The starting design is a 124-residue nanobody against SoxY, a sulfur oxidation protein from Methylocystaceae. It sits on a face of strands, loops and helix, held mostly by CDR2 and CDR3. Structures and outcomes here all come from computer prediction, with no laboratory measurement behind them.

Target sequence: MTAVSRRSALGIGAGALALVTVKPAAAQFVRKDGAATLEAIRAFTGGKEAAPGKIVMDIPPLVENGNSAPLKLDVPGLGDGVFVRRIGVFNEKNPLPETVTLHLGPRTAPRVQTRIRLADSQTITAIAELSDGTFHSATADVIVTLAACVEG

Starting nanobody: QVQLQESGGGLVQPGGSLRLSCAASGRIISKYNMGWFRQAPGKGREFVASIRVRLDRTDYTDSVKGRFTISRDNAKNTMYLQMNNLKPEDTATYYCARARQTGISFYASDYDHWGQGTQVTVSS

Here is the predicted structure of the unmutated complex.
């Protein structure tokens, strides 16, 4: 698809057709509140509290391009016999609250580097489930200058 | 050392209003996400409201939406909780708190500095 249309494309002649067609479908809807995020977190933890600490999240506090924000996760310093079982990353404003879910095993290093999409300025939450059944969290507020989708 | 001091609690009739204040030592109200929690006898601390400084956003637990308003005055290094249309179930000790990180969750464990609390009693 073209870039996008604006709404409506407005009917500027044929030359205008090269213009500006409708791309609002960039599916760029931004969720209005965090209710779905809280439900996703609750489902991930089975209703248990995720205590802050143990997991470290590195994401820039200011992201100029929301289509591709770097994200690093680490869970350092675990004691013998304890490993990371899962890591979930949750967002407030993207169309779906679950950004990433990772399943790890006892011999998997708990370090992740990836890129994520941010539809708007929001808080990002990372939650690690440890093999001892406990949950641990890190959060970060991220300001996004150019929200995901660059339609023009 | 960061210290937080709540004030403004008291006894009020149902339907009444109170405004709580949280005065901070040091310049933290403009730098850290902040929250209000409450604790009724025999219960744990319950999230009430928060303000996220960088995002300039507020959050409320469902039972207080539309009745309570969190705000701040950076010049006075003070956070407020305006409580309107108070109900008996709002009776609790109210605490202000500073978040550990720039993000926030609704759990008390996400906060690393707490005030001593101020009592709010709503009785008919």
């Amino acid at each position: 698809m073209t870039a996008v249309s604006r709404r409506s494309a407005l009917g500027i002649g044929a030359g205008a057709l090269a213009l500006v067609t409708v791309k609002p479908a960039a599916a760029q809807f931004v969720r209005k509140d965090g209710a779905a995020t809280l439900e996703a977190i609750r489902a991930f933890t089975g209703g248990k509290e995720a205590a802050p600490g143990k997991i470290v999240m590195d994401i820039p506090p200011l992201v100029e391009n929301g289509n591709s924000a770097p994200l690093k996760l680490d869970v350092p310093g675990l004691g013998d016999g304890v490993f990371v079982r899962r890591i979930g990353v949750f967002n407030e404003k993207n169309p779906l609250p679950e950004t990433v879910t990772l399943h790890l095993g006892p011999r998997t290093a708990p370090r992740v580097q990836t890129r994520i999409r941010l539809a708007d300025s929001q808080t990002i939450t990372a939650i690690a489930e440890l093999s001892d059944g406990t949950f641990h969290s890190a959060t970060a507020d991220v300001i996004v200058t150019l929200a995901a989708c660059v339609e023009g | 050392q960061v210290q937080l001091q709540e004030s403004g609690g008291g006894l009020v009739q149902p339907g009444g209003s109170l405004r709580l204040s949280c005065a901070a030592s040091g310049r933290i109200i403009s730098k850290y996400n902040m929250g209000w929690f409450r604790q009724a006898p025999g219960k744990g601390r319950e999230f009430v409201a928060s303000i996220r400084v960088r995002l300039d956003r507020t959050d409320y637990t469902d039972s207080v939406k539309g009745r309570f308003t969190i705000s701040r005055d950076n010049a006075k290094n003070t956070m407020y909780l305006q409580m309107n249309n108070l109900k008996p179930e709002d009776t609790a000790t109210y605490y202000c708190a500073r978040a550990r990180q720039t993000g926030i969750s609704f759990y008390a464990s996400d906060y690393d500095h707490w005030g001593q609390g101020t009592q709010v009693t709503v009785s008919s």

Numbering is sequential along each chain, not an antibody scheme. In CDR2, Arg52 forms a salt bridge with target Glu92, Arg54 reaches target Pro61, and Leu55 rests on target Ser121, Gln122 and Asp141. CDR3 spans target Leu38, Glu49, Pro52 and Ala138, while the binder's Asn33 and Thr102 hydrogen-bond to Asp141. Each candidate is made from, and compared with, the best design so far, called the parent.

The first candidate changes arginine 52 to glutamine, and predicted affinity falls. Arg52 pairs with target Glu92 and hydrogen-bonds to Thr123. Shorter, neutral glutamine cannot form that salt bridge, which may be why no reliable pose emerges.

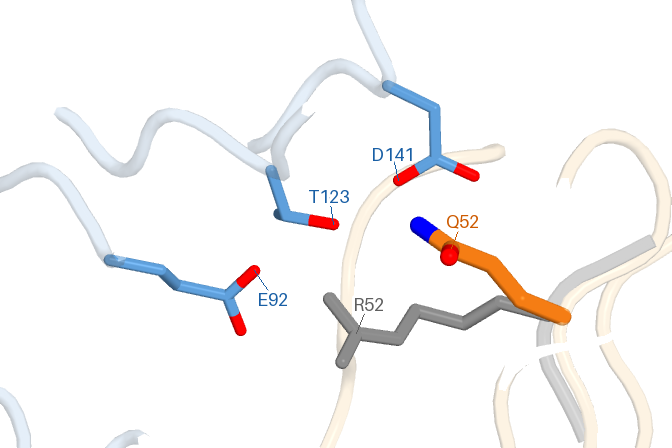
Arginine 52 to glutamine, overlaid on the parent's pose near target Glu92, Thr123 and Asp141, with the old side chain gray, the new one orange and target residues blue. Throughout, dashed lines are the polar contacts of just the one model drawn; only those that persist from model to model count as bonds in the text.

Against the target, arginine 52 to lysine makes for a worse predicted binder. The charge survives but the placement is uncertain, suggesting that this parent also relies on arginine's reach and forked hydrogen-bonding group.

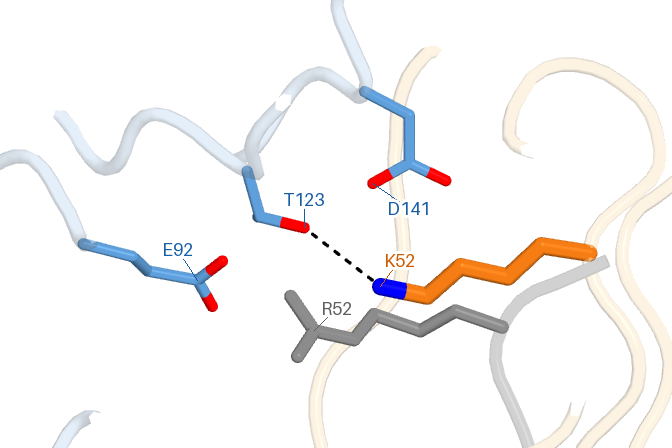
Arginine 52 to lysine, with target Glu92, Thr123 and Asp141.

Threonine 102 to aspartate, in CDR3, is computed to weaken binding. Thr102 lies against target Asp141 and bonds to its backbone. Another carboxylate there would plausibly be repelled, and the candidate finds no dependable pose.

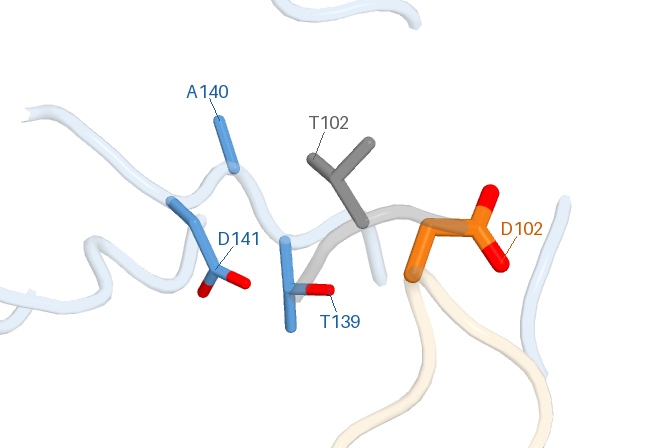
Threonine 102 to aspartate, with target Thr139, Ala140 and Asp141.

Threonine 102 to glycine with serine 105 to lysine is strongly favorable for predicted binding. Gly102 gives up Asp141 and only grazes the target around Ser137 to Thr139. Position 105, previously without a lasting contact, now forms a salt bridge with target Glu92, and the binder's Ile104 settles onto target Thr125 and Ser137. Glycine may let CDR3 reseat while lysine anchors it, though their contributions cannot be separated. This becomes the parent.

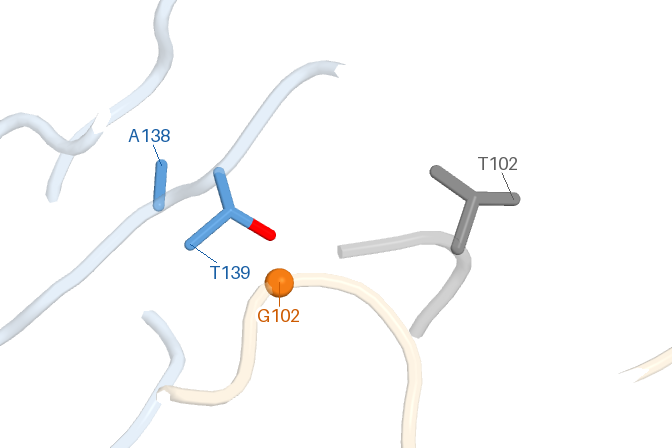
Threonine 102 to glycine, with the old binder overlaid on the new pose near target Ala138 and Thr139.

With arginine 52 to aspartate, arginine 100 to leucine and glycine 102 to methionine, predicted affinity drops sharply. No trustworthy pose remains. Aspartate could repel target Glu92, leucine replaces a side chain resting on target Pro52, and methionine may crowd the strand beside position 102.

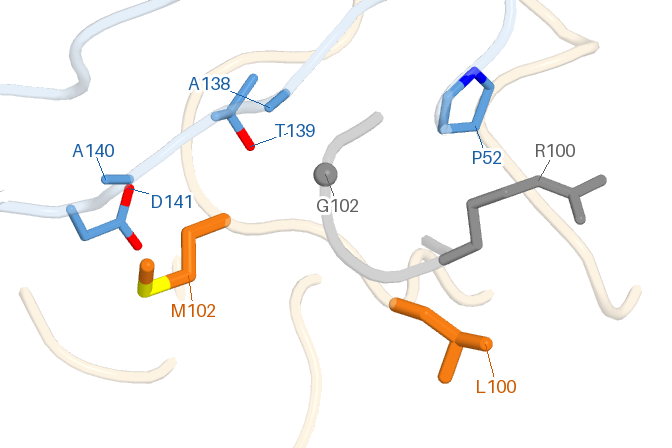
Glycine 102 to methionine and arginine 100 to leucine, overlaid on the parent's pose near target Pro52 and Ala138 to Asp141.

Arginine 57 to tryptophan plus glycine 103 to serine makes a much worse binder in the prediction. In this parent, Arg57 of CDR2 pairs with target Asp120 and bonds to the Ser121 backbone, while the Gly103 backbone bonds to target Thr139. Losing the charge or restricting the loop could explain why the placement becomes doubtful.

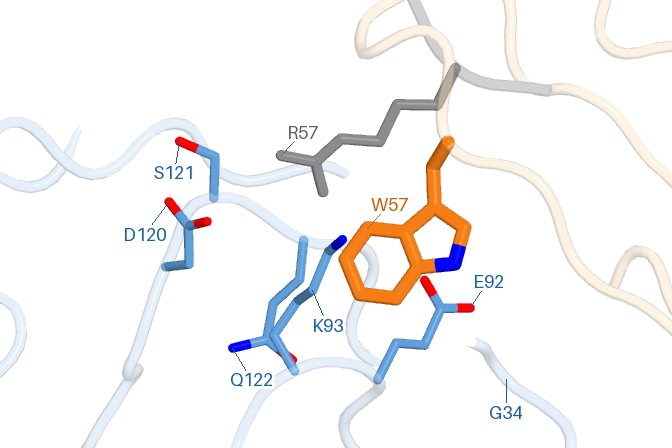
Arginine 57 to tryptophan, with target Glu92, Lys93, Asp120 and Ser121.

Much weaker binding is computed for leucine 55 to methionine, glycine 102 to arginine and phenylalanine 106 to leucine together. Leu55 covers target Ser121 to Thr123 and Asp141, and Phe106 leans on helical Leu38. Both get differently shaped hydrophobic replacements while position 102 gains bulk. Without a credible pose, the cause stays open.

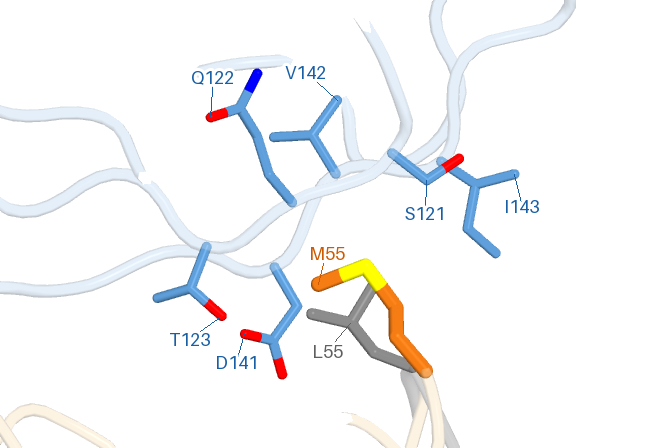
Leucine 55 to methionine, with target Ser121 to Thr123 and Asp141.

Combining arginine 52 to leucine, arginine 54 to asparagine and glutamine 101 to isoleucine is highly unfavorable for modelled binding. Gln101 has no persistent contact in this parent, so the arginines are likelier causes of the unresolved pose. Leucine cannot bond to target Glu92 or Thr123, and asparagine may fall short of the Pro61 backbone.

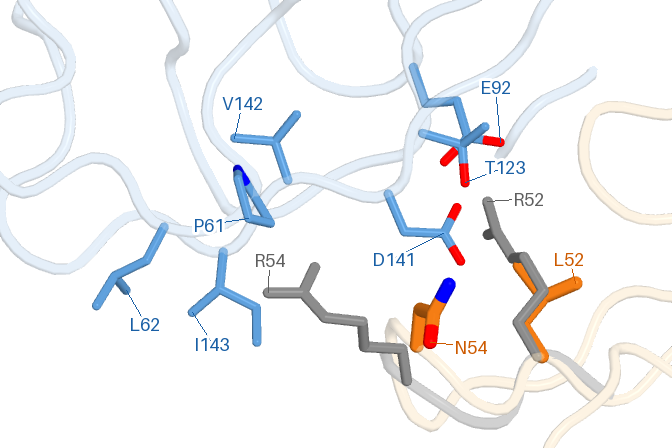
Arginine 54 to asparagine and arginine 52 to leucine, overlaid on the parent's pose near target Pro61, Glu92, Thr123 and Asp141.

Through arginine 52 to serine, glutamine 101 to glutamate and aspartate 110 to asparagine, predicted affinity rises sharply. Ser52 hydrogen-bonds to target Asp141, and the binder's Arg57 leaves Asp120 and Ser121 to take over the salt bridge with Glu92. Asn110 stays on target Pro52 and adds a bond to the Ala50 backbone, where its amide can donate as aspartate cannot. Glu101 only brushes Pro52. Arg52 is thus replaceable in this setting, perhaps because another arginine covers Glu92, but no substitution earns the credit alone. All three carry forward.

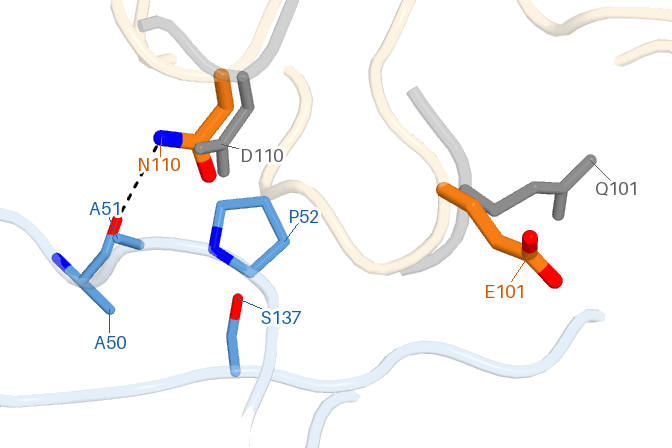
Aspartate 110 to asparagine and glutamine 101 to glutamate, with target Ala50 to Pro52 and Ser137.

Glycine 103 to arginine with serine 109 to glycine yields a far poorer predicted binder. Gly103 skims target Pro52, Ser137 and Thr139, probably leaving little room for arginine, and Gly109 lacks the hydroxyl that bonds to target Glu49. The complex cannot be placed with confidence.

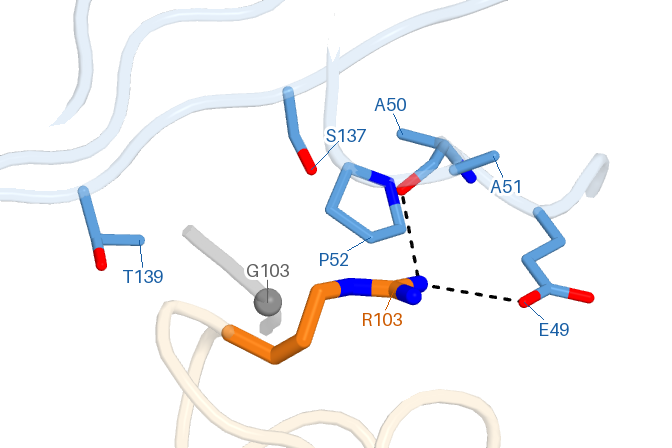
Glycine 103 to arginine, with target Glu49, Pro52, Ser137 and Thr139.

For arginine 54 to leucine, glycine 102 to leucine and tyrosine 107 to asparagine, computed binding is much weaker. The parent uses these positions to bond to the backbones of target Pro61 and Ser137 and to cover Glu49, respectively. Any of these contacts could suffer, and no clear pose shows which.

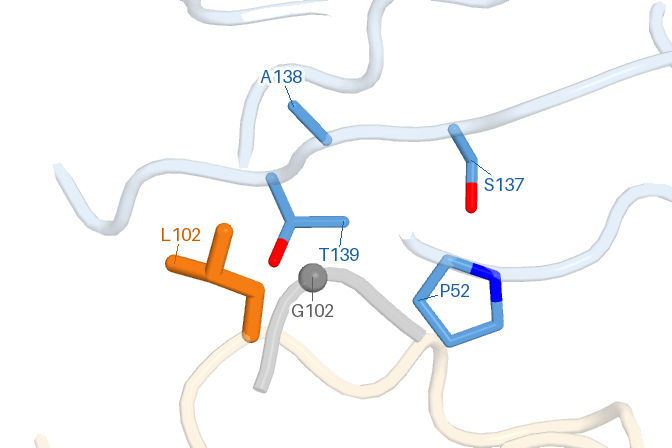
Glycine 102 to leucine, overlaid on the parent's pose near target Pro52 and Ser137 to Thr139.

Isoleucine 28 to threonine with lysine 105 to proline is very unfavorable for predicted binding. Position 28, in CDR1, holds no stable contact either way. Proline loses the salt bridge to target Glu92 and constrains the CDR3 backbone, making it the likelier cause.

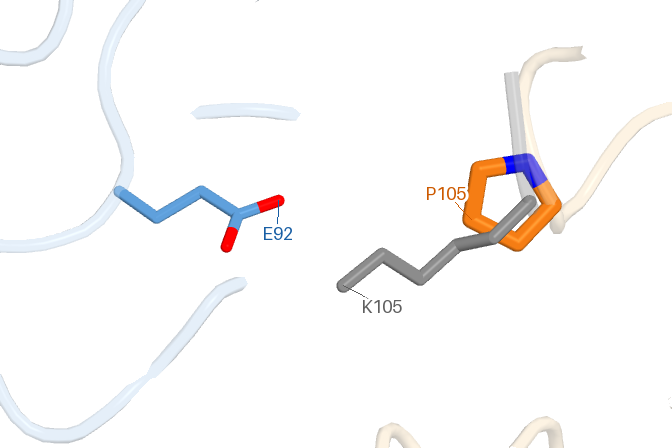
Lysine 105 to proline, with target Glu92.

With arginine 54 to isoleucine and glycine 102 to asparagine, expected affinity falls steeply. Asn102 keeps the backbone bond to target Ser137 and adds contacts with Ala138 and Thr139. However, Ile54 loses the Pro61 bond while lying against Asp141 and Ile143, and the binder's Leu55 slips off Gln122, Thr123 and Asp141. The gains in CDR3 apparently do not offset a disturbed CDR2.

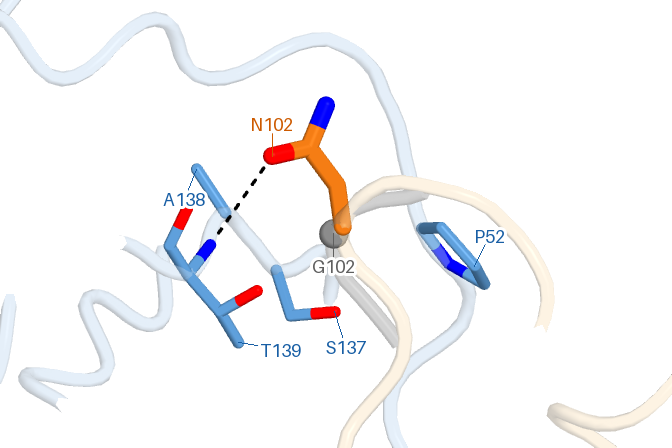
Glycine 102 to asparagine, with target Pro52 and Ser137 to Thr139.

Isoleucine 29 to valine leaves predicted binding about the same. Neither side chain at this CDR1 position steadily engages the target, so trimming a methyl group plausibly matters little. The parent stays.

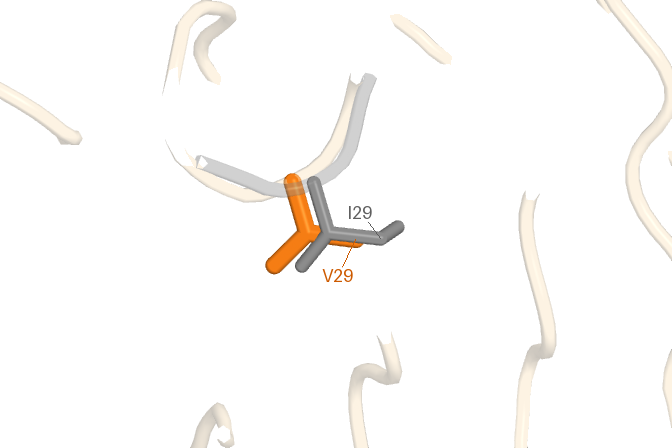
Isoleucine 29 to valine, with no target residue near enough to draw.

Alanine 99 to leucine, at the base of CDR3, is computed to tighten binding. Neither residue makes lasting contact with the target, but the binder's Asn33 regains its hydrogen bond to target Asp141. Leucine may brace the loops from within, although the contacts do not establish this. The candidate becomes the parent.

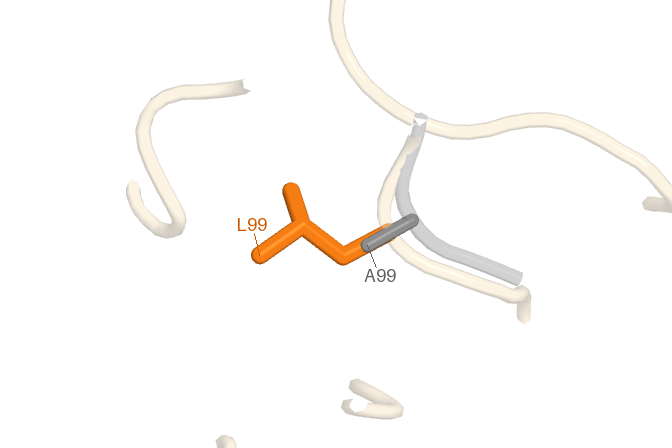
Alanine 99 to leucine, with no target residue in drawing range.

Asparagine 33 to leucine with serine 109 to glutamate is unfavorable for modelled binding. Leu33 loses the bond to target Asp141, and Glu109 barely reaches target Glu49, which serine had hydrogen-bonded. Both substitutions remove a donor facing an acid, and glutamate may add repulsion.

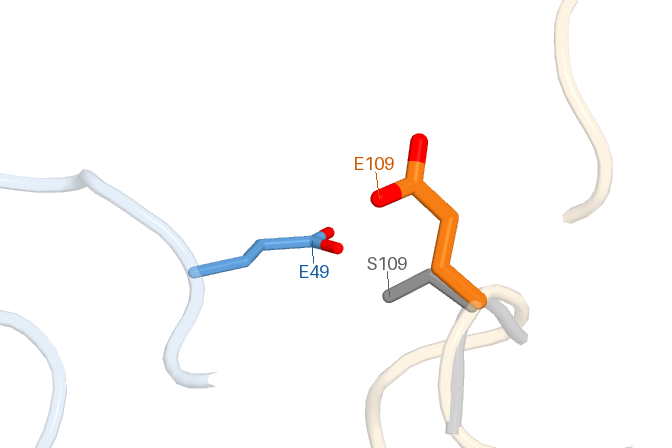
Serine 109 to glutamate, with target Glu49.

The best design carries Ser52, Leu99, Glu101, Gly102, Lys105 and Asn110. It has a confidently modelled interface and is predicted to bind far better than the start.

Final nanobody: QVQLQESGGGLVQPGGSLRLSCAASGRIISKYNMGWFRQAPGKGREFVASISVRLDRTDYTDSVKGRFTISRDNAKNTMYLQMNNLKPEDTATYYCARLREGGIKFYASNYDHWGQGTQVTVSS

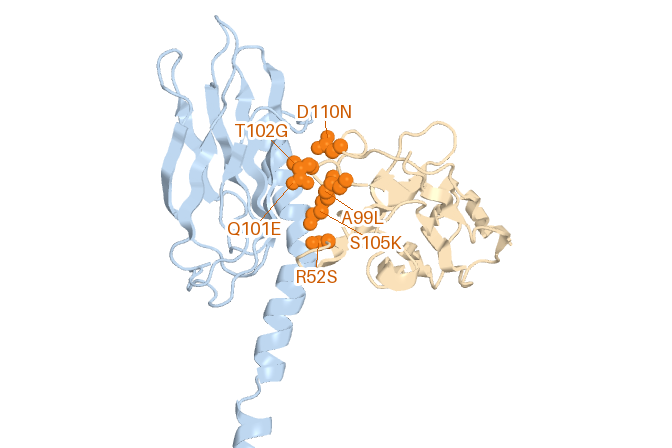
The final complex, with the target pale blue, the binder pale orange and side chains that differ from the start as orange spheres.

The predictions favor a binder that meets this target's acids with positive charges and hydrogen-bond donors: Arg57 and Lys105 for target Glu92, Asn33 and Ser52 for Asp141, and Ser109 for Glu49. Arg54 and Asn110 bond to the target backbone at Pro61 and Ala50. Hydrophobic side chains supply the packing, with Leu55 on target Ser121 to Thr123, Ile104 on Ile41, Thr125 and Ile127, and Phe106 and Tyr107 on Leu38. Glycines at 102 and 103 appear to suit the close approach to the target's Ser137 strand, and leucine at 99 helps indirectly.

The predictions argue against acids facing target acids, bulk at 102 or 103, proline at 105, and hydrophobic replacements for the donors at 33 and 54. Most of these warnings come from combined substitutions, so they are less certain for any single position.